Designing a minibinder for a zebra mussel C1q domain

The binder covers a face of the target built mostly from beta strands, where hydrophobic side chains lie beside small polar ones and loops line the edge. The target is a C1q domain-containing protein from Dreissena polymorpha, and the 77-residue minibinder lays its second and third helices across this face. All structures and outcomes here are computed predictions, with no binding experiments behind them.

Target sequence: MHVFITNSERQVVGTVAFSAYLNHDVTNLGPDHTIQLQGVVINEGNAYNPHTGVFTVPLDGVYFLTFTAEDYRPHRELLDIVVDGQMISSTVFGQNIDHYVGGNTVLAGLRKGQSVWVAVDSSESTGGSLQGDTGRYTTFSGFYLFE

Starting binder sequence: MEEIIELFDELELLIEEIDNPALARVASSQYERLKRAYRRQKNRNDDDDDDGDSQLAEFLKKFISVMPEIIEKEKKK

Each candidate makes changes to the parent sequence, the best binder so far, and those changes carry forward only if it outperforms that parent.

What does A22->Y + D48->H do to affinity? Binder A22, in helix 2, rests on target F143, while binder D48, in a loop, grazes target I97. Predicted affinity holds steady. The tyrosine still meets F143 and the histidine finds no lasting partner, so the added bulk appears to buy nothing.

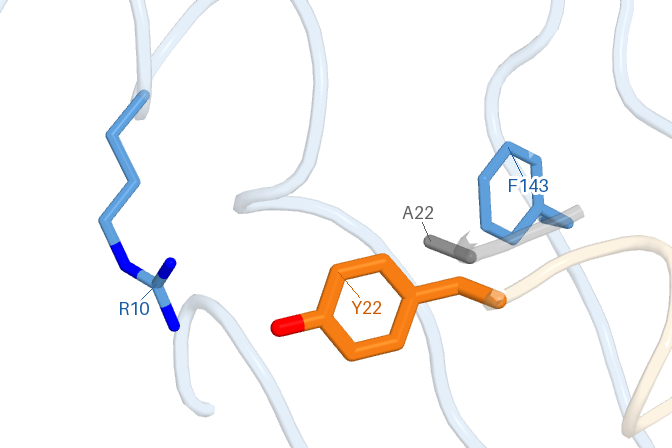
A22->Y near target R10 and F143, with the old side chain gray, the new one orange and target residues blue. Here and below, any dashes link polar atoms that lie close in one sampled model; the text follows the consensus of the predictions, so the two can differ.

Would Q30->Y + D48->Y loosen the binder's grip? Besides the loop residue, this replaces a helix 2 glutamine that hydrogen-bonds to target T66 and T68. Yes, the grip is expected to loosen. The binder cannot be placed reliably, so its new contacts are unknown. A ring may be too large beside those threonines, though either change could be responsible.

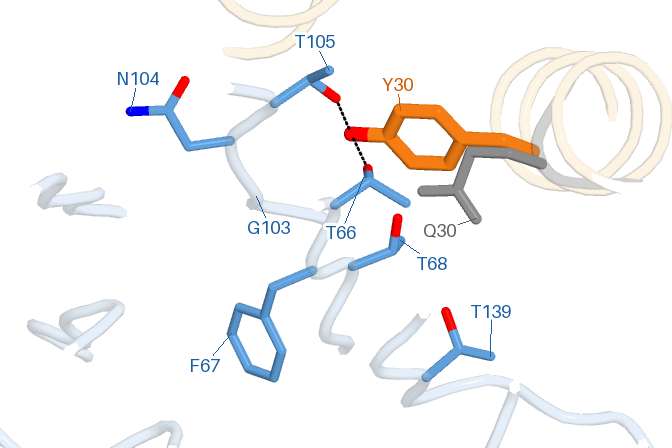
Q30->Y among target T66, T68, N104 and T139.

Is A37->E + Q55->V an improvement or a regression? Binder A37, in helix 2, sits against target V101, and binder Q55, in helix 3, against target F93 and Y100. It is a predicted regression. No dependable binding arrangement emerges. Pressing a charge against valine could be costly, as could shortening the side chain that reaches the aromatic pair.

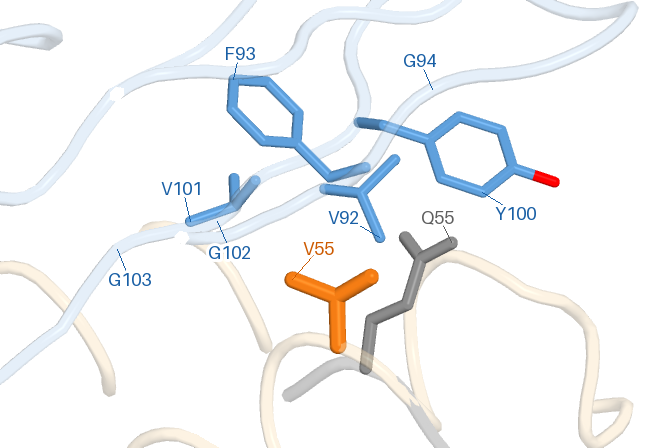
Q55->V, overlaid on the parent's pose, near target F93 and Y100.

How does F63->R + V66->F bind compared with the parent sequence? In helix 3, binder F63 contacts target F64 and T105, and binder V66 contacts target T105 and L107. It is predicted to bind more weakly. Its placement is uncertain, but this largely hydrophobic patch may reject the charge, the larger ring, or both.

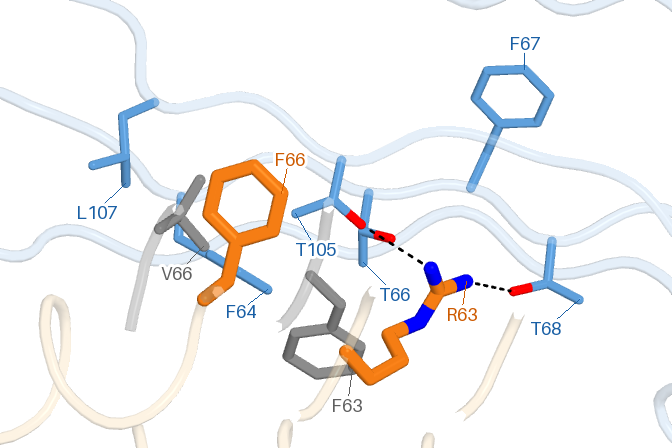
F63->R + V66->F beside target F64, T105 and L107.

Is D48->E + F59->Y an upgrade or a downgrade? The loop change comes with one in helix 3, where binder F59 lies over target T68, G102, G103 and N104. Neither; predicted binding moves sideways. The tyrosine hydrogen-bonds to target T66, T68 and the F67 backbone, while the glutamate makes no stable contact. Binder Q30 loses its bond to T66, so the new bonds may partly just replace an old one.

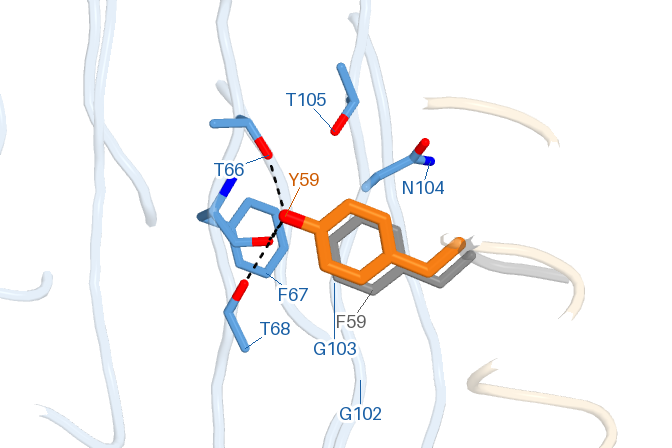
F59->Y with target T66, F67, T68 and G102 to T105.

How does predicted affinity respond to R36->L + K73->R? Binder R36, in helix 2, brushes target G135, and binder K73, in helix 3, leans on target F146. It stays about level. The leucine has no consistent partner, and the new arginine keeps the F146 contact, plausibly because one long, positive side chain can stand in for another.

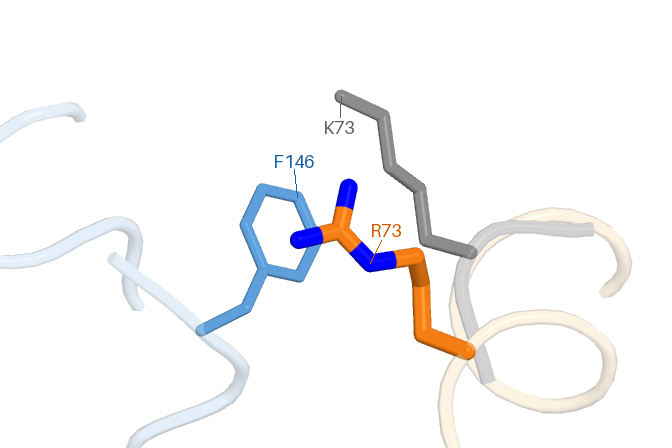
K73->R next to target F146.

What does N20->D + D48->E do to affinity? These binder loop residues only skim target F143 and I97, respectively. Nothing meaningful, according to the prediction. The new aspartate remains at the fringe of F143 and the glutamate holds no contact, which suggests that both are too peripheral to matter much.

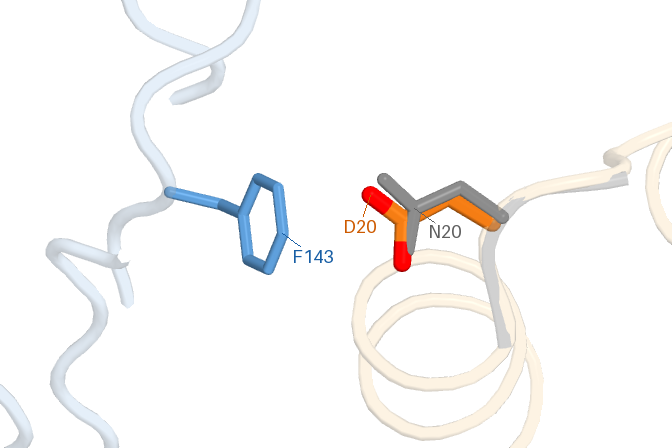
N20->D near target F143.

Would a binder carrying A22->L + A27->L lose grip? Both alanines are in helix 2, the first touching target F143 and the second lacking a regular partner. No, its predicted grip tightens, and this becomes the parent sequence. Binder L22 now meets target I42, and binder L27 reaches target F64. The longer side chains probably bury more hydrophobic surface, although contacts also shift elsewhere and neither leucine can take the credit alone.

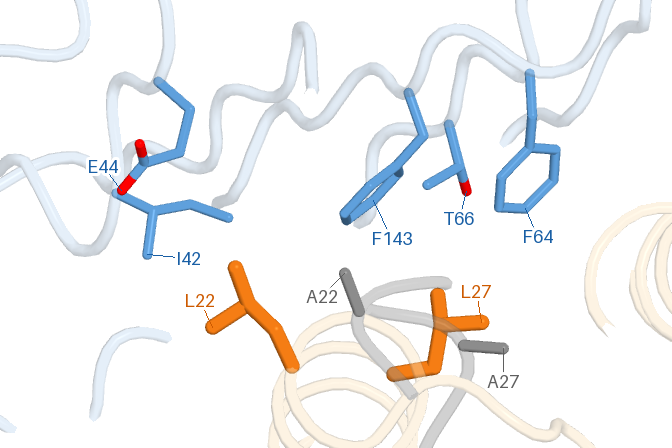
A22->L + A27->L with target I42, F64 and F143.

Is Q30->E + I70->V an improvement or a regression? Binder Q30 now only grazes target T66, T139 and S141, while binder I70, in helix 3, presses on target F64 and L145. Neither; computed binding is on par. The glutamate hydrogen-bonds to T139 and S141, but the shorter valine loses F64. A gain and a loss may cancel, or both changes may matter little.

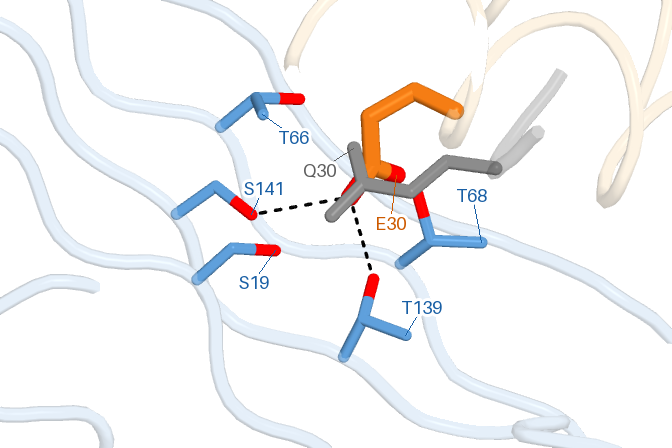
Q30->E among target T66, T139 and S141.

How does A37->K bind compared with the parent sequence, in which this alanine sits against target Y137? More weakly, the prediction says. The candidate has no trustworthy docked position. Since the earlier candidate with glutamate here also fared worse, the site seems to leave little room for a long, charged side chain of either sign.

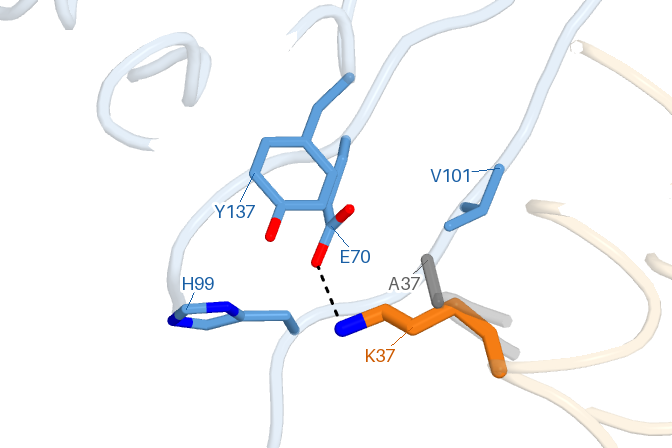
A37->K near target E70, H99, V101 and Y137.

Is L34->A + F59->I an upgrade or a downgrade? Binder L34, in helix 2, contacts target T68 and V101, and binder F59 covers target G103 and N104. It is a large downgrade in predicted binding. The new contacts cannot be read with confidence. Both changes remove hydrophobic bulk, which could hollow out the interface or disturb the packing between the binder's helices.

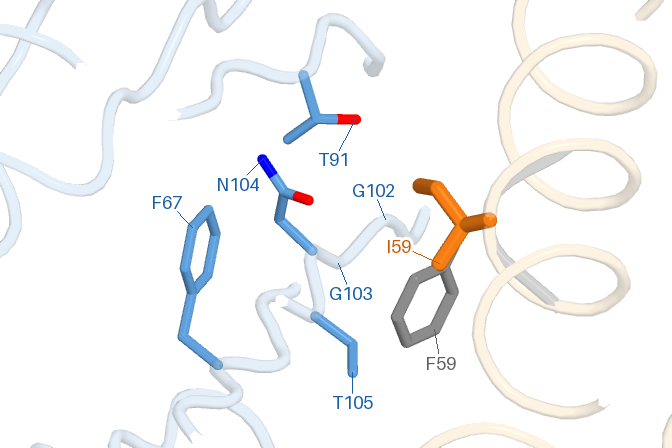
F59->I, overlaid on the parent's pose, by target G102, G103 and N104.

What happens to predicted affinity with Q41->E + E74->D? Binder Q41, in helix 2, lies against target I97, H99 and Y100, and binder E74, in helix 3, just reaches target L145. It falls. The new glutamate hydrogen-bonds to H99 but leaves its other neighbours, and the aspartate has no lasting contact. One possibility is that the bond fails to repay the lost packing and the cost of partly burying a charge.

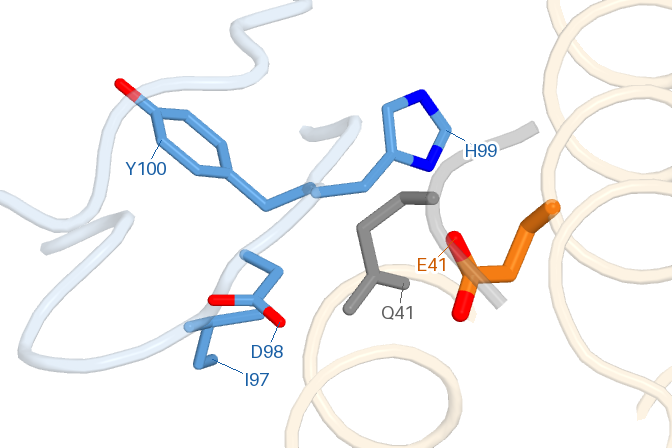
Q41->E beside target I97, D98, H99 and Y100.

What does L23->S do to affinity? This helix 2 leucine rests on target F143. It raises predicted affinity, and the change joins the parent sequence. Serine keeps the F143 contact, while binder L22 settles against target T15, A17 and E44. The smaller residue may let the helix seat better, but hydrogen bonds to target H99 and Y100 are lost elsewhere, so the contacts explain the gain only in part.

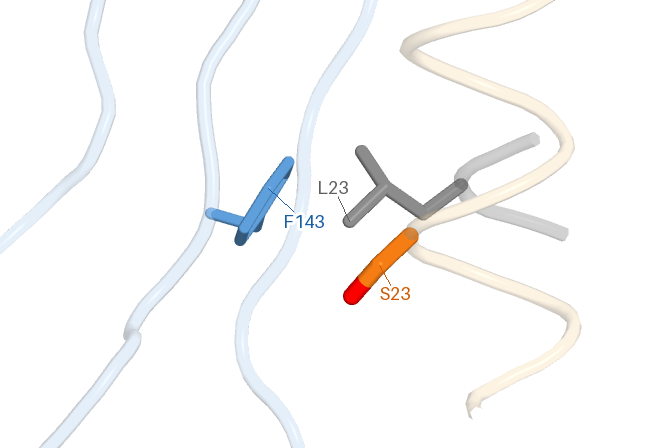
L23->S next to target F143.

Would L27->V + K77->L cost the binder any grip? Binder L27 contacts target F64 and F143, and the binder's terminal K77 brushes target R10. No, the modelled grip stays about the same. Valine retains both aromatic partners and the terminal leucine finds none, suggesting that a somewhat smaller hydrophobic residue suffices at position 27.

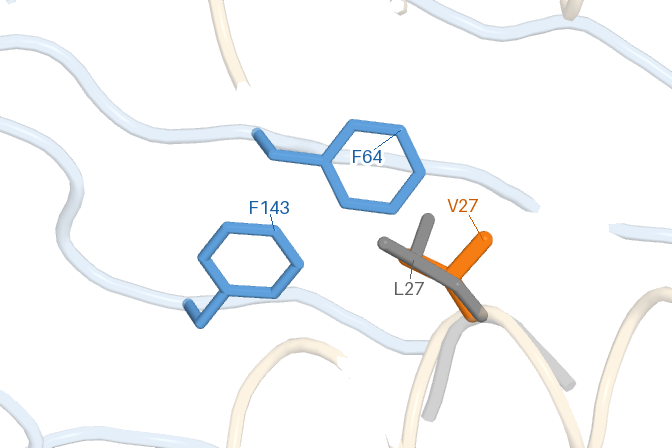
L27->V with target F64 and F143.

Is L22->F an improvement or a regression? The binder's leucine currently touches target T15, A17 and E44. It is a regression in predicted binding. Phenylalanine keeps T15 and E44 but loses A17. A flat ring probably fits this spot less well than a branched chain, in keeping with the lack of benefit from the earlier candidate with tyrosine here.

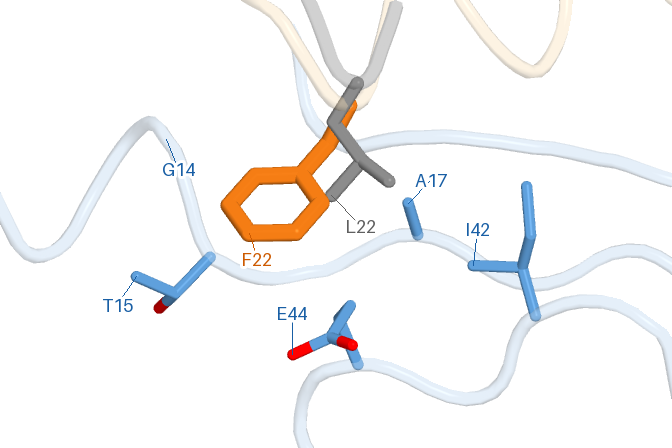
L22->F among target T15, A17, I42 and E44.

How does R40->K + Q55->A bind compared with the parent sequence? Binder R40, in helix 2, forms a salt bridge with target E70, hydrogen-bonds to target Q131 and lies on target Y137, while binder Q55 touches target F93. It is expected to bind more weakly. Lysine merely skims target H99 and Y137, and alanine loses contact. Positive charge alone apparently cannot reproduce the contacts of arginine's broad tip, though losing F93 may also contribute.

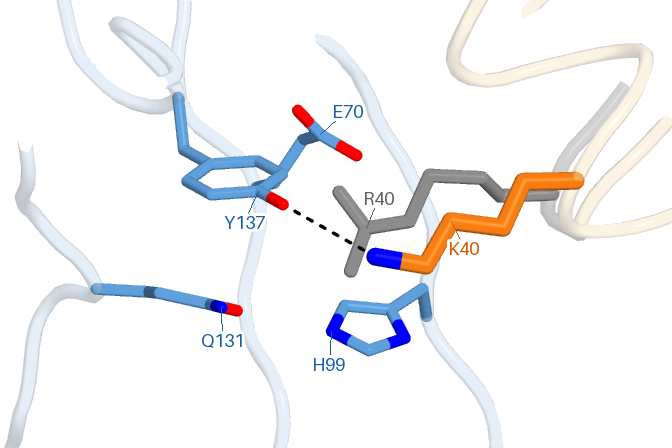
R40->K near target E70, H99, Q131 and Y137.

Is Q30->E + R33->S an upgrade or a downgrade? In helix 2, binder Q30 now touches target T66 and hydrogen-bonds to target T68 and T139, while binder R33 lies against target R136. It is a predicted upgrade, and both changes are kept. The glutamate hydrogen-bonds to target T139 and S141, and the serine to the R136 backbone. Replacing a pairing of like charges with a hydrogen bond may help. Q30->E brought no net gain alongside I70->V, however, and neither of the present changes is tested alone, so the credit cannot be divided.

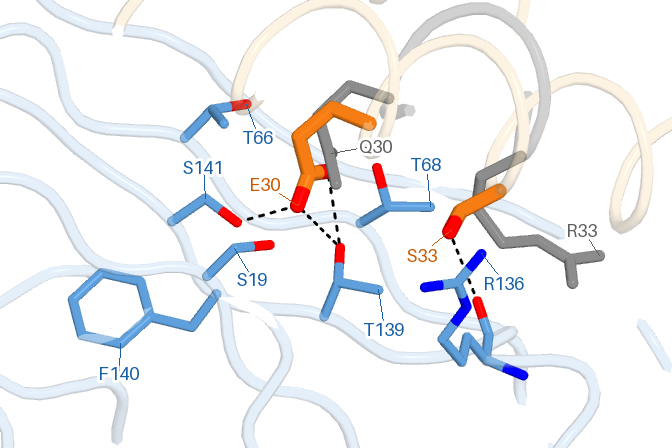
Q30->E + R33->S with target T66, R136, T139 and S141.

That candidate is the best design overall, with far better predicted binding than the start. It carries A22->L + L23->S + A27->L + Q30->E + R33->S.

Final binder sequence: MEEIIELFDELELLIEEIDNPLSARVLSSEYESLKRAYRRQKNRNDDDDDDGDSQLAEFLKKFISVMPEIIEKEKKK

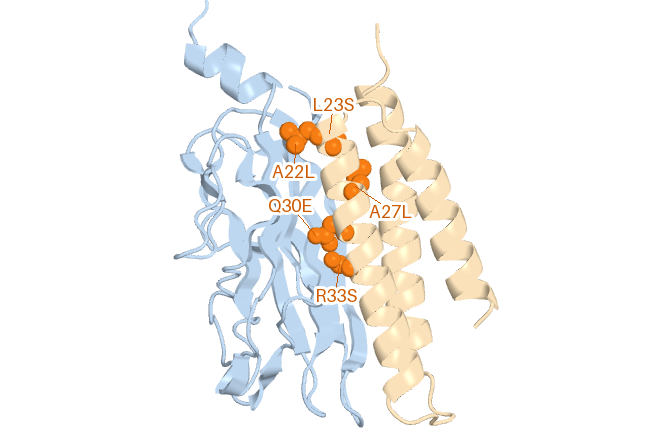
The final complex, with the target pale blue, the binder pale orange and side chains that differ from the start as orange spheres.

The predictions favor a binder that covers this target's hydrophobic patch of F64, L107, F143 and L145 with nonpolar side chains, here V26, L27, F63, V66 and I70. Nearby, they prefer leucine at binder position 22 and a small serine at 23, and they tolerate valine at 27. Over target G102 to N104, they support phenylalanine or tyrosine at binder position 59, with leucine retained at 34.

On the polar part of the face, the favored binder pairs E30, bonded to target T139 and S141, with S33 beside target R136. It keeps R40 for target E70, Q41 and R44 for the target stretch from I97 to V101, and Q55 for target F93. The clearest things to avoid are phenylalanine at 22 and a long, charged residue at 37. With less certainty, because the changes came in pairs, the predictions also disfavor a ring at 30, an acid at 41, lysine at 40, a charge at 63 with extra bulk at 66, and especially shrinking 34 and 59 together.